User: A phenylalanine sits on a strand of my target, with a cysteine-rich stretch nearby and several acidic side chains around it. The target is a glyoxalase-like domain protein from Planococcus, and the binder is a 64-residue helical miniprotein.

Target: MKTVEIGLWTVNIDPEKTREFYKTHHPITEDCRCRYCENYSLAAASFPEHVRMHFDRLGIDPQKEGEVFVGDDDGKDMLLYMGFYHAVGELVEGPKQAVAEESGLRFHFSEQTDLVPEGFPEPVLQWEFELEVPWLLEKEKRDTDE

Starting binder: MTLAKHVAHAIKFLKKKYKGIDPKFLQKIYDLEEELKKNPGDAEKIYAKLQKIVKEIREALRSQ

Co-folded model of the target and the binder:
């Protein structure tokens, strides 16, 4: 594990061990095939560097493990996605009730463990995020529940 | 029922994320959890309601 500062927090993380877990884990779209999950998976495959770096530095594959959902869809070009992922690591210090914003991504770390997927290695650290993501699918899929 | 599971997990996460907020908002989330249990086939409709509640919560938190 290595000690790093991410946003407002000091964490001990093991990105390589985190990557090992994700290599054997199934894609998000295997669990849910709704239009929002399909859109997120497509967008995540081509996240720009300033977004992707947040995942890479923790060892997270954004197309796998975790829960992502839409917190706001007002029909505009961008949707607000929210959710969480897990990394092998632990929180060393940092504010308990703060959110960092870096390059359009809002995030914080949580020590909650009851949402951790079965078989995820310890120690476990939950990374929670909010991100505006474009709608990349066909427009007709945007309003399928009319 | 994959969408229903997804919405249930989102609700579980949001209940913990917003644990200390105005009980009025949390009750709305609990009501949606009940609705989902009764009618998993309504998951898409319930998801849309959940999004509206999250928007209300985020607006309320910005006002503090």
């Amino acid at each position: 594990m290595k000690t790093v500062e991410i946003g407002l927090w000091t964490v001990n993380i093991d990105p390589e061990k985190t990557r090992e877990f994700y290599k054997t884990h199934h894609p998000i779209t295997e669990d849910c095939r709704c239009r929002y999950c399909e859109n997120y998976s497509l967008a995540a495959a081509s996240f720009p560097e300033h977004v992707r770096m947040h995942f890479d530095r923790l060892g997270i594959d954004p197309q796998k493990e975790g829960e992502v959902f839409v917190g706001d869809d007002d029909g505009k070009d961008m949707l607000l996605y929210m959710g969480f992922y897990h990394a092998v690591g632990e929180l060393v210090e940092g504010p308990k009730q703060a959110v960092a914003e870096e390059s359009g991504l809002r995030f914080h770390f949580s020590e909650q463990t009851d949402l951790v997927p079965e078989g995820f290695p310890e120690p476990v650290l939950q990374w929670e995020f909010e991100l505006e993501v474009p709608w990349l699918l066909e427009k007709e899929k945007r309003d399928t529940d009319e | 029922m994959t969408l229903a599971k997804h919405v249930a997990h989102a609700i579980k996460f949001l209940k913990k994320k917003y644990k200390g907020i105005d009980p009025k908002f949390l009750q709305k989330i609990y009501d949606l959890e009940e609705e989902l249990k009764k009618n998993p086939g309504d998951a898409e409709k319930i998801y849309a309601k959940l999004q509206k509640i999250v928007k209300e919560i985020r607006e309320a938190l910005r006002s503090q």

How does the binder sit?

Advisor: The structures and binding effects here are all inferred by computation, not observed. The binder's first helix lies across that phenylalanine, target Phe69, while its third follows target Val70 and Gly71. Each mutant is compared with the template, the best design so far.

User: What happens with binder His6 to Arg, His9 to Leu, Tyr18 to Leu and Arg58 to Glu?

Advisor: Predicted binding is far weaker, with no reliable placement. In the template, His6 hydrogen-bonds to the target's Val68 backbone, His9 bonds to Glu67, and Tyr18 grazes Met82. Arg58 pairs with target Glu130, which a glutamate would probably repel.

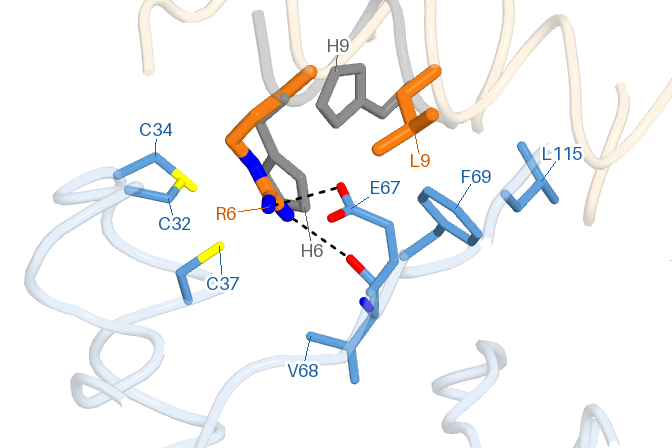
His6 to Arg and His9 to Leu near target Cys32, Cys37, Glu67 and Val68, with old side chains gray, new ones orange and target residues blue. The close-ups each come from a single predicted structure, whose polar contacts are dashed; a bond that most other predictions lack is treated as absent in the text.

User: And Glu44 to Met, Gln51 to Lys, Lys55 to Leu and Arg58 to Gln, all in the third helix?

Advisor: This mutant underperforms badly in silico and finds no convincing pose. It gives up the charges that pair Glu44 with target Arg35 and Arg58 with Glu130. It also replaces Gln51, which bonds to the target's Val70 backbone. Lys55 had only brushed the surface.

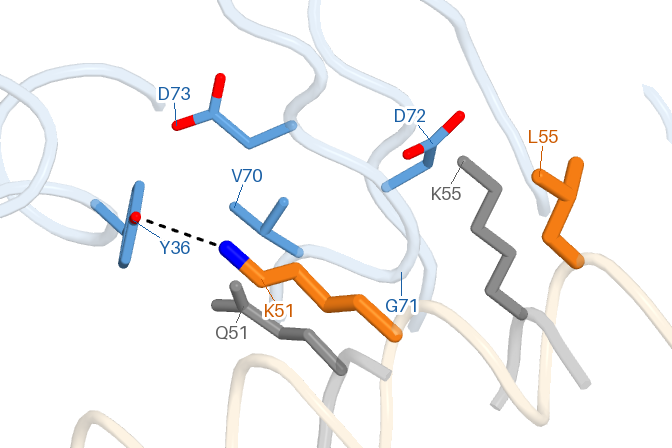
Gln51 to Lys and Lys55 to Leu beside target Val70, Gly71 and Asp72.

User: What about Lys12 to Phe, Leu14 to Gly, Gln51 to Lys and Arg58 to Ala?

Advisor: The set is predicted to be strongly deleterious, and its pose is uncertain. Lys12 had rested on target Leu115 and Leu14 on Phe69. Glycine may loosen the helix, but Gln51 and Arg58 are also gone, so no single cause stands out.

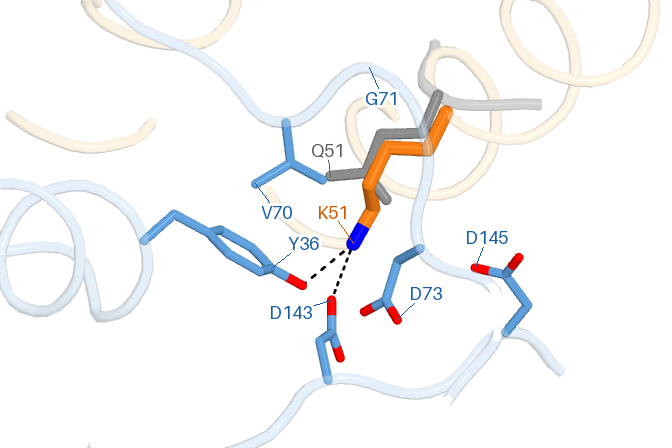
Gln51 to Lys near target Tyr36, Val70 and Gly71.

User: His9 to Asn alone?

Advisor: It is predicted to be neutral, so the template stays. Asparagine still touches target Glu67 but loses the hydrogen bond. Binder His6 picks one up with that glutamate, which may compensate.

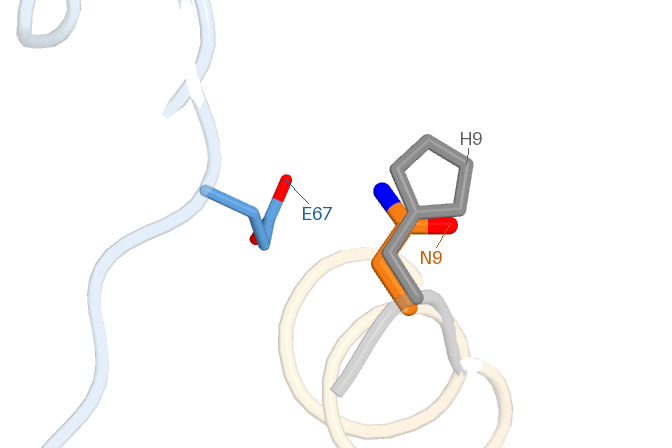
His9 to Asn beside target Glu67.

User: Val54 to Ile, in the third helix?

Advisor: This mutant is predicted to bind better and becomes the template. Both side chains lie against target Gly71 and Met82. Glycine leaves room above the strand, which the extra methyl group may fill more snugly.

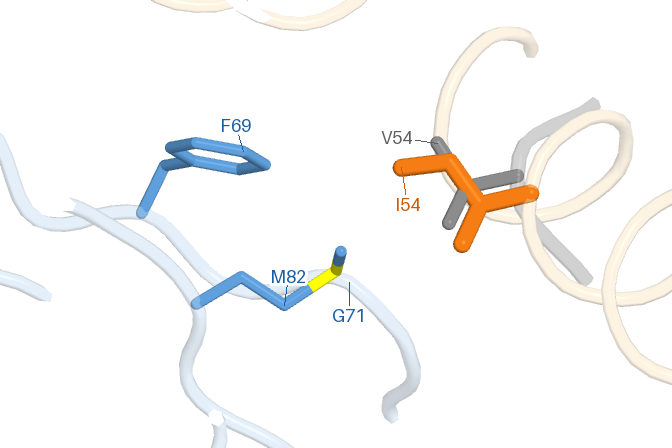
Val54 to Ile with target Phe69, Gly71 and Met82.

User: Lys17 to Arg, in the first helix?

Advisor: Predicted binding is about the same, and Lys17 stays. Lysine touches target Met82 and pairs with Glu130, whereas arginine bonds to His108 and pairs with Glu128. Trading one acidic partner for another seems an even exchange.

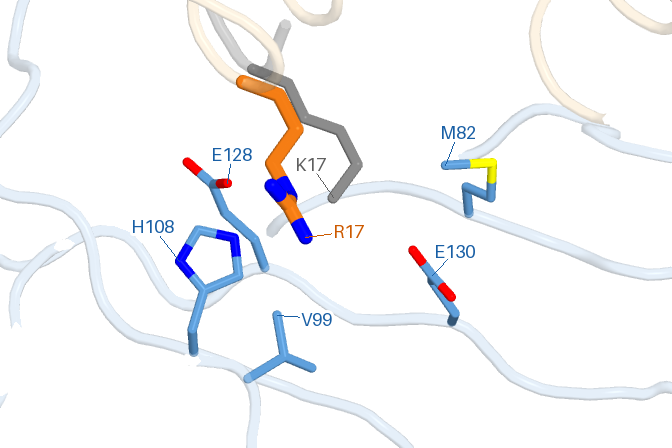
Lys17 to Arg among target Met82, His108, Glu128 and Glu130.

User: Leu14 to Ile with Arg58 to Trp?

Advisor: That is a much poorer predicted binder. Ile14 keeps target Phe69 and adds Met82, while Trp58 spreads over Gly71, Asp72, Leu80 and Met82. The salt bridge from position 58 to Glu130 disappears, and the added packing may not replace it, though neither change is isolated.

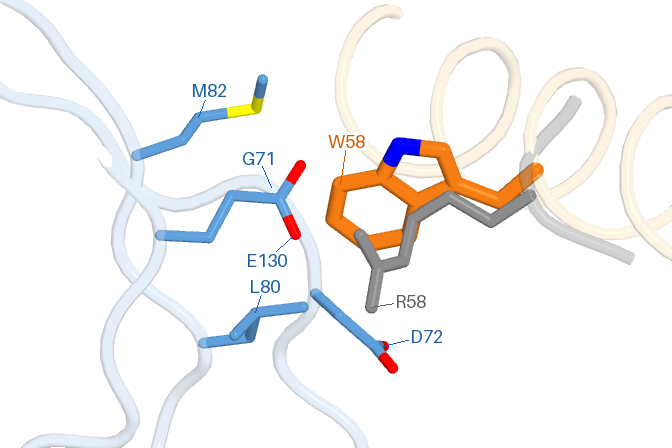
Arg58 to Trp with target Gly71, Asp72, Leu80, Met82 and Glu130.

User: His9 to Met, with Ile54 back to Val?

Advisor: Together they are predicted to be neutral, and neither is kept. Met9 trades the hydrogen bond to target Glu67 for packing on Phe84, while Val54 touches Gly71 but not Met82. A gain at position 9 could be offsetting the smaller valine.

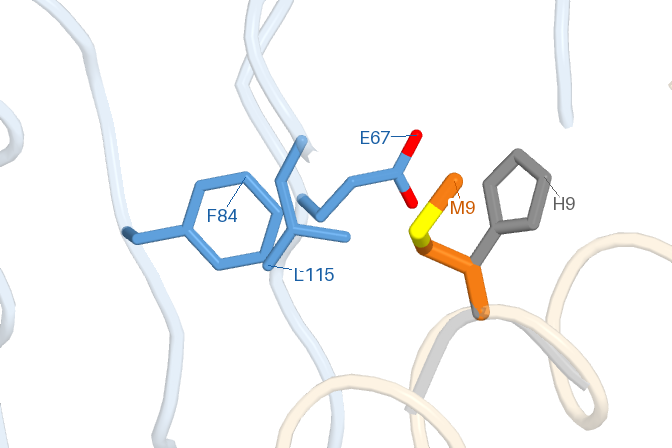
His9 to Met near target Glu67, Phe84 and Leu115.

User: Met1 to Asn and Lys55 to Arg?

Advisor: The pair outperforms the template in silico, and both carry forward. Asn1 gives up methionine's contact with target Asp31. Arg55 forms a salt bridge with Asp72, which lysine only skimmed. Arginine's reach into this acidic patch is a plausible explanation, though it is not tested alone.

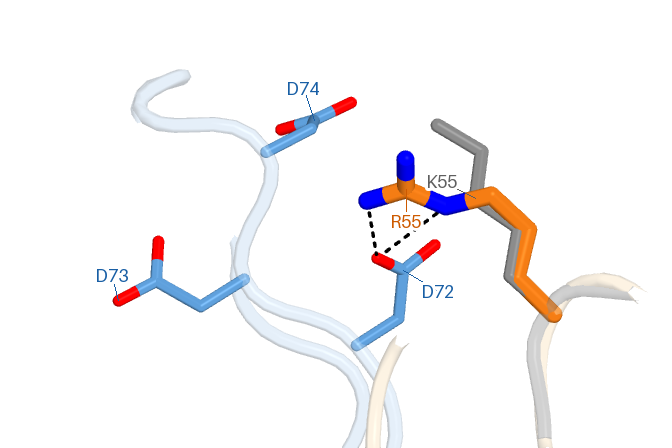
Lys55 to Arg beside target Asp72, Asp73 and Asp74.

User: Ala48 to Lys, in the third helix?

Advisor: Predicted binding hardly moves, so alanine stays. It has no lasting target contact, and lysine only brings a positive charge near target Arg35, apparently at little cost.

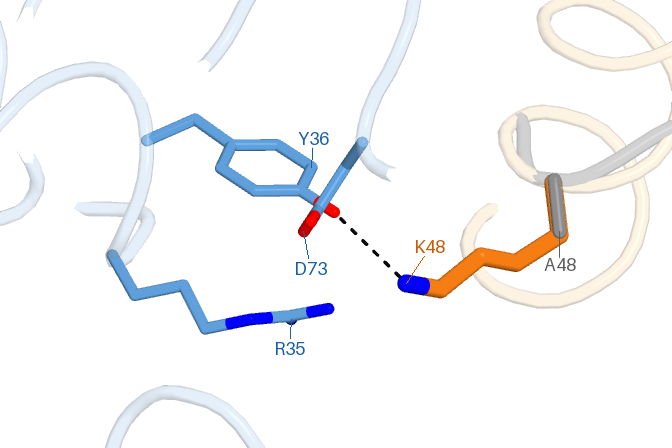
Ala48 to Lys near target Arg35, Tyr36 and Asp73.

User: Ala10 to Gly, Glu44 to Asp, Tyr47 to Phe and Gln51 to His?

Advisor: The mutant is predicted to bind far worse, and the pose shifts. Gly10 nearly loses target Phe69, and the shorter Asp44 no longer reaches Arg35. Phe47, lacking a hydroxyl, moves toward the target's cysteines. Neither it nor His51 keeps a hydrogen bond to the Val70 backbone, bonds that may have held the helix in register.

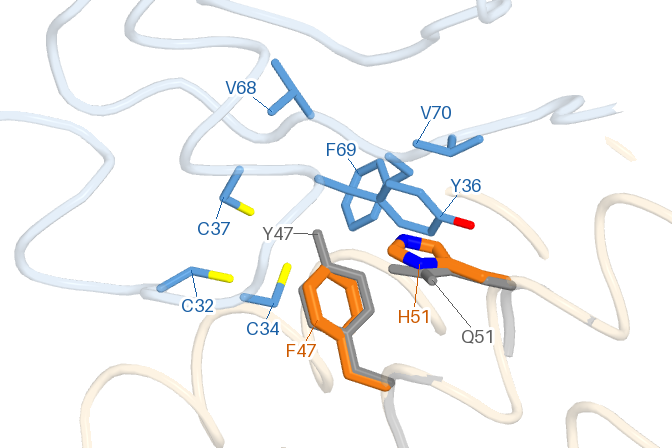
Tyr47 to Phe and Gln51 to His near target Cys37, Tyr36, Phe69 and Val70, with the old binder laid onto the new pose.

User: Thr2 to Ser, Leu14 to Ala, Lys16 to Arg and Ile21 to Val?

Advisor: Predicted binding is stronger, making this the template. Arg16 touches target Gln112 and pairs with Glu128, where lysine paired with Asp114. Ala14 lets go of Phe69, while binder His9 gains Phe69 and Leu115, and Phe13 gains Met82. Positions 2 and 21 make little or no contact. The first helix may be seated better, but the credit belongs to the group.

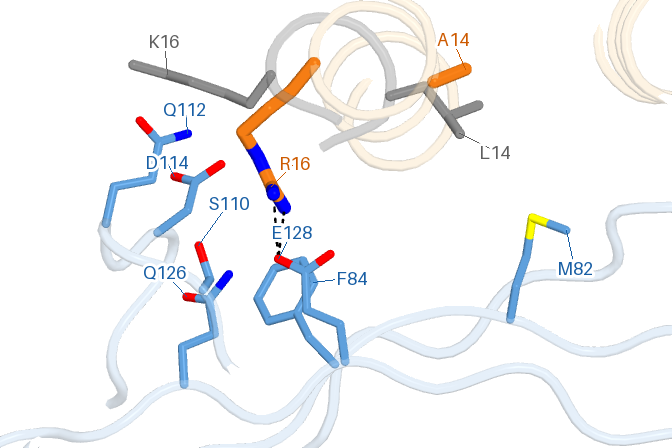
Lys16 to Arg and Leu14 to Ala with target Met82, Gln112, Asp114 and Glu128.

User: Ala10 to His, Arg16 to Lys, Leu36 to Tyr and Gln51 to Ala?

Advisor: These are predicted to be highly deleterious, leaving no dependable pose. Histidine could crowd target Phe69 where alanine fitted. The mutant also replaces Arg16, the partner of Glu128, and trims Gln51, which covered Val70 and Gly71. Leu36, in the second helix, had no steady target contact.

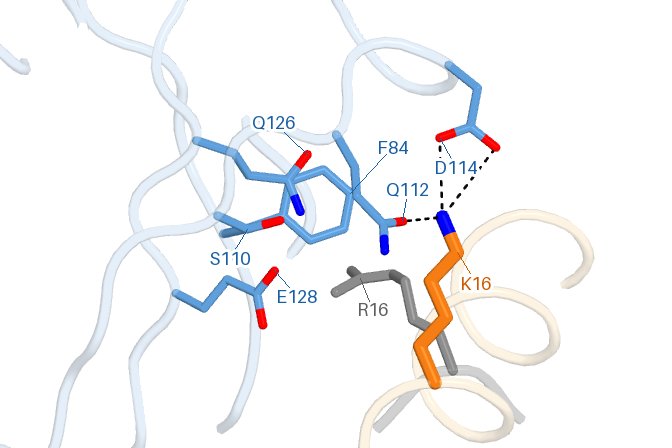
Arg16 to Lys near target Gln112, Asp114 and Glu128.

User: His6 to Ser, Lys12 to Arg, Phe13 to Trp and Glu44 to His?

Advisor: This one underperforms by a wide margin in silico and cannot be placed reliably. Phe13 had nestled among target Phe69, Met82, Gly83 and Phe84, where tryptophan may be too large. Serine is small for His6's place against the cysteines, and the residues pairing with target Asp114 and Arg35 change too.

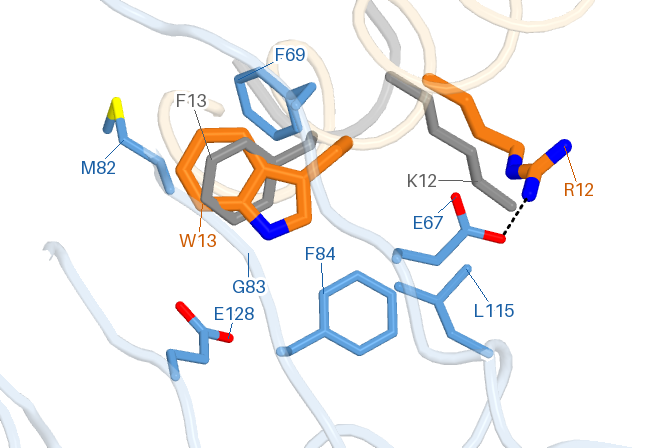
Phe13 to Trp and Lys12 to Arg with target Phe69, Met82, Phe84 and Leu115.

User: Lys12 to Asn, Phe13 to Val, Glu44 to Tyr and Ile54 to Lys?

Advisor: Predicted binding is much weaker, with no trustworthy pose. Valine probably underfills Phe13's hydrophobic patch, and Lys54 puts a charge where isoleucine lay on target Gly71. Asn12 and Tyr44 cannot make the salt bridges to Asp114 and Arg35.

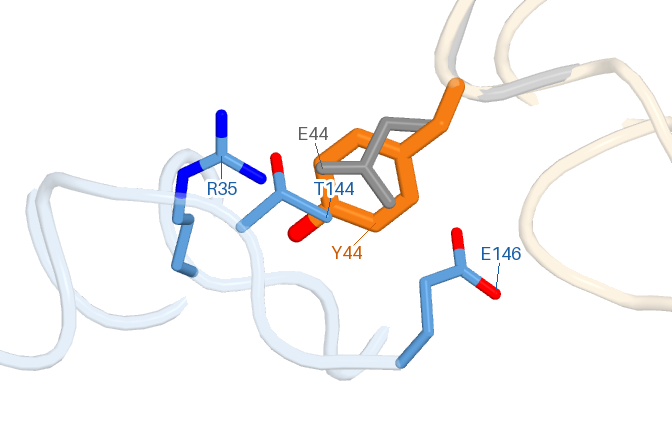
Glu44 to Tyr near target Arg35, Thr144 and Glu146, with the mutant laid onto the template's pose.

User: Tyr18 to Trp alone, in the first helix?

Advisor: It is a far poorer predicted binder. Tryptophan packs on target Met82, which tyrosine only grazed. However, binder Lys12 and Arg16 lose their salt bridges to Asp114 and Glu128, and His9 leaves Leu115. The larger ring may nudge the helix away from those partners.

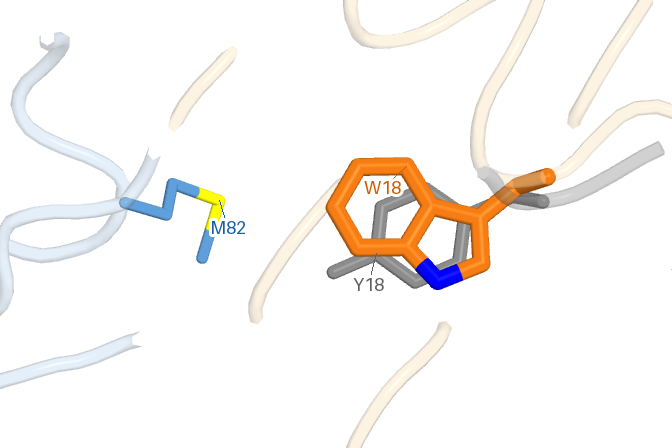
Tyr18 to Trp beside target Met82.

User: Lys12 to Arg, Phe13 to Tyr, Arg16 to Lys and Arg58 to Glu?

Advisor: The combination is predicted to bind much worse. Tyr13 keeps most of its packing and hydrogen-bonds to target Glu128, Lys16 switches to Asp114, and Arg12 moves onto Leu115. Glu58 now faces the like charge of Glu130, a likely contributor.

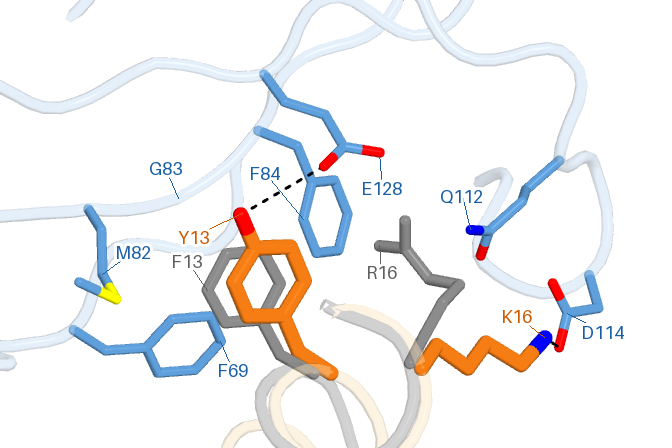
Phe13 to Tyr and Arg16 to Lys among target Phe69, Phe84, Asp114 and Glu128.

User: Which design comes out best overall?

Advisor: The template carrying Met1 to Asn, Thr2 to Ser, Leu14 to Ala, Lys16 to Arg, Ile21 to Val, Val54 to Ile and Lys55 to Arg. It is predicted to bind far better than the start, with a confidently modelled interface.

Final binder: NSLAKHVAHAIKFAKRKYKGVDPKFLQKIYDLEEELKKNPGDAEKIYAKLQKIIREIREALRSQ

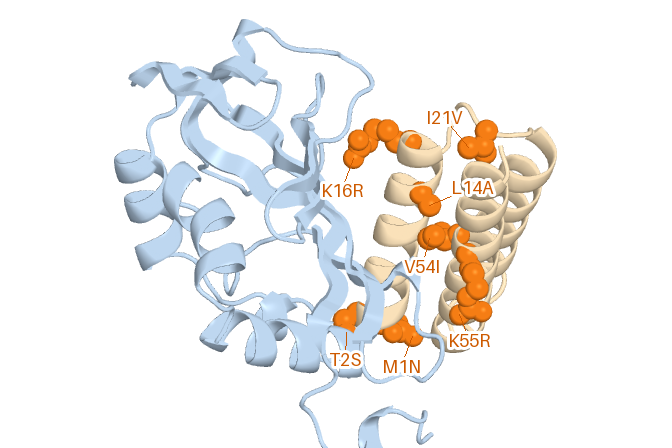
The final complex, with the target pale blue, the binder pale orange and side chains that differ from the start as orange spheres.

User: What does this target want from a binder?

Advisor: The predictions favor a closely fitted hydrophobic center: binder Phe13 among target Phe69, Met82 and Phe84, a small Ala10 against Phe69, and Ile54 over Gly71. Binder His6 and Tyr47 add packing and hydrogen bonds to the target's strand backbone, with Gln51 alongside.

Around that center, they favor positive side chains facing the target's acids: Lys12 at Asp114, Arg16 at Glu128, Arg55 at Asp72, and Lys17 and Arg58 at Glu130. Binder Glu44 supplies the opposite charge for target Arg35. Positions 9, 17 and 48 tolerate some variation.

The predictions argue against tryptophan at 18, and against replacing His6, Ala10, Phe13, Glu44, Gln51 or Arg58. Those replacements only appear alongside other changes, so their individual costs remain uncertain.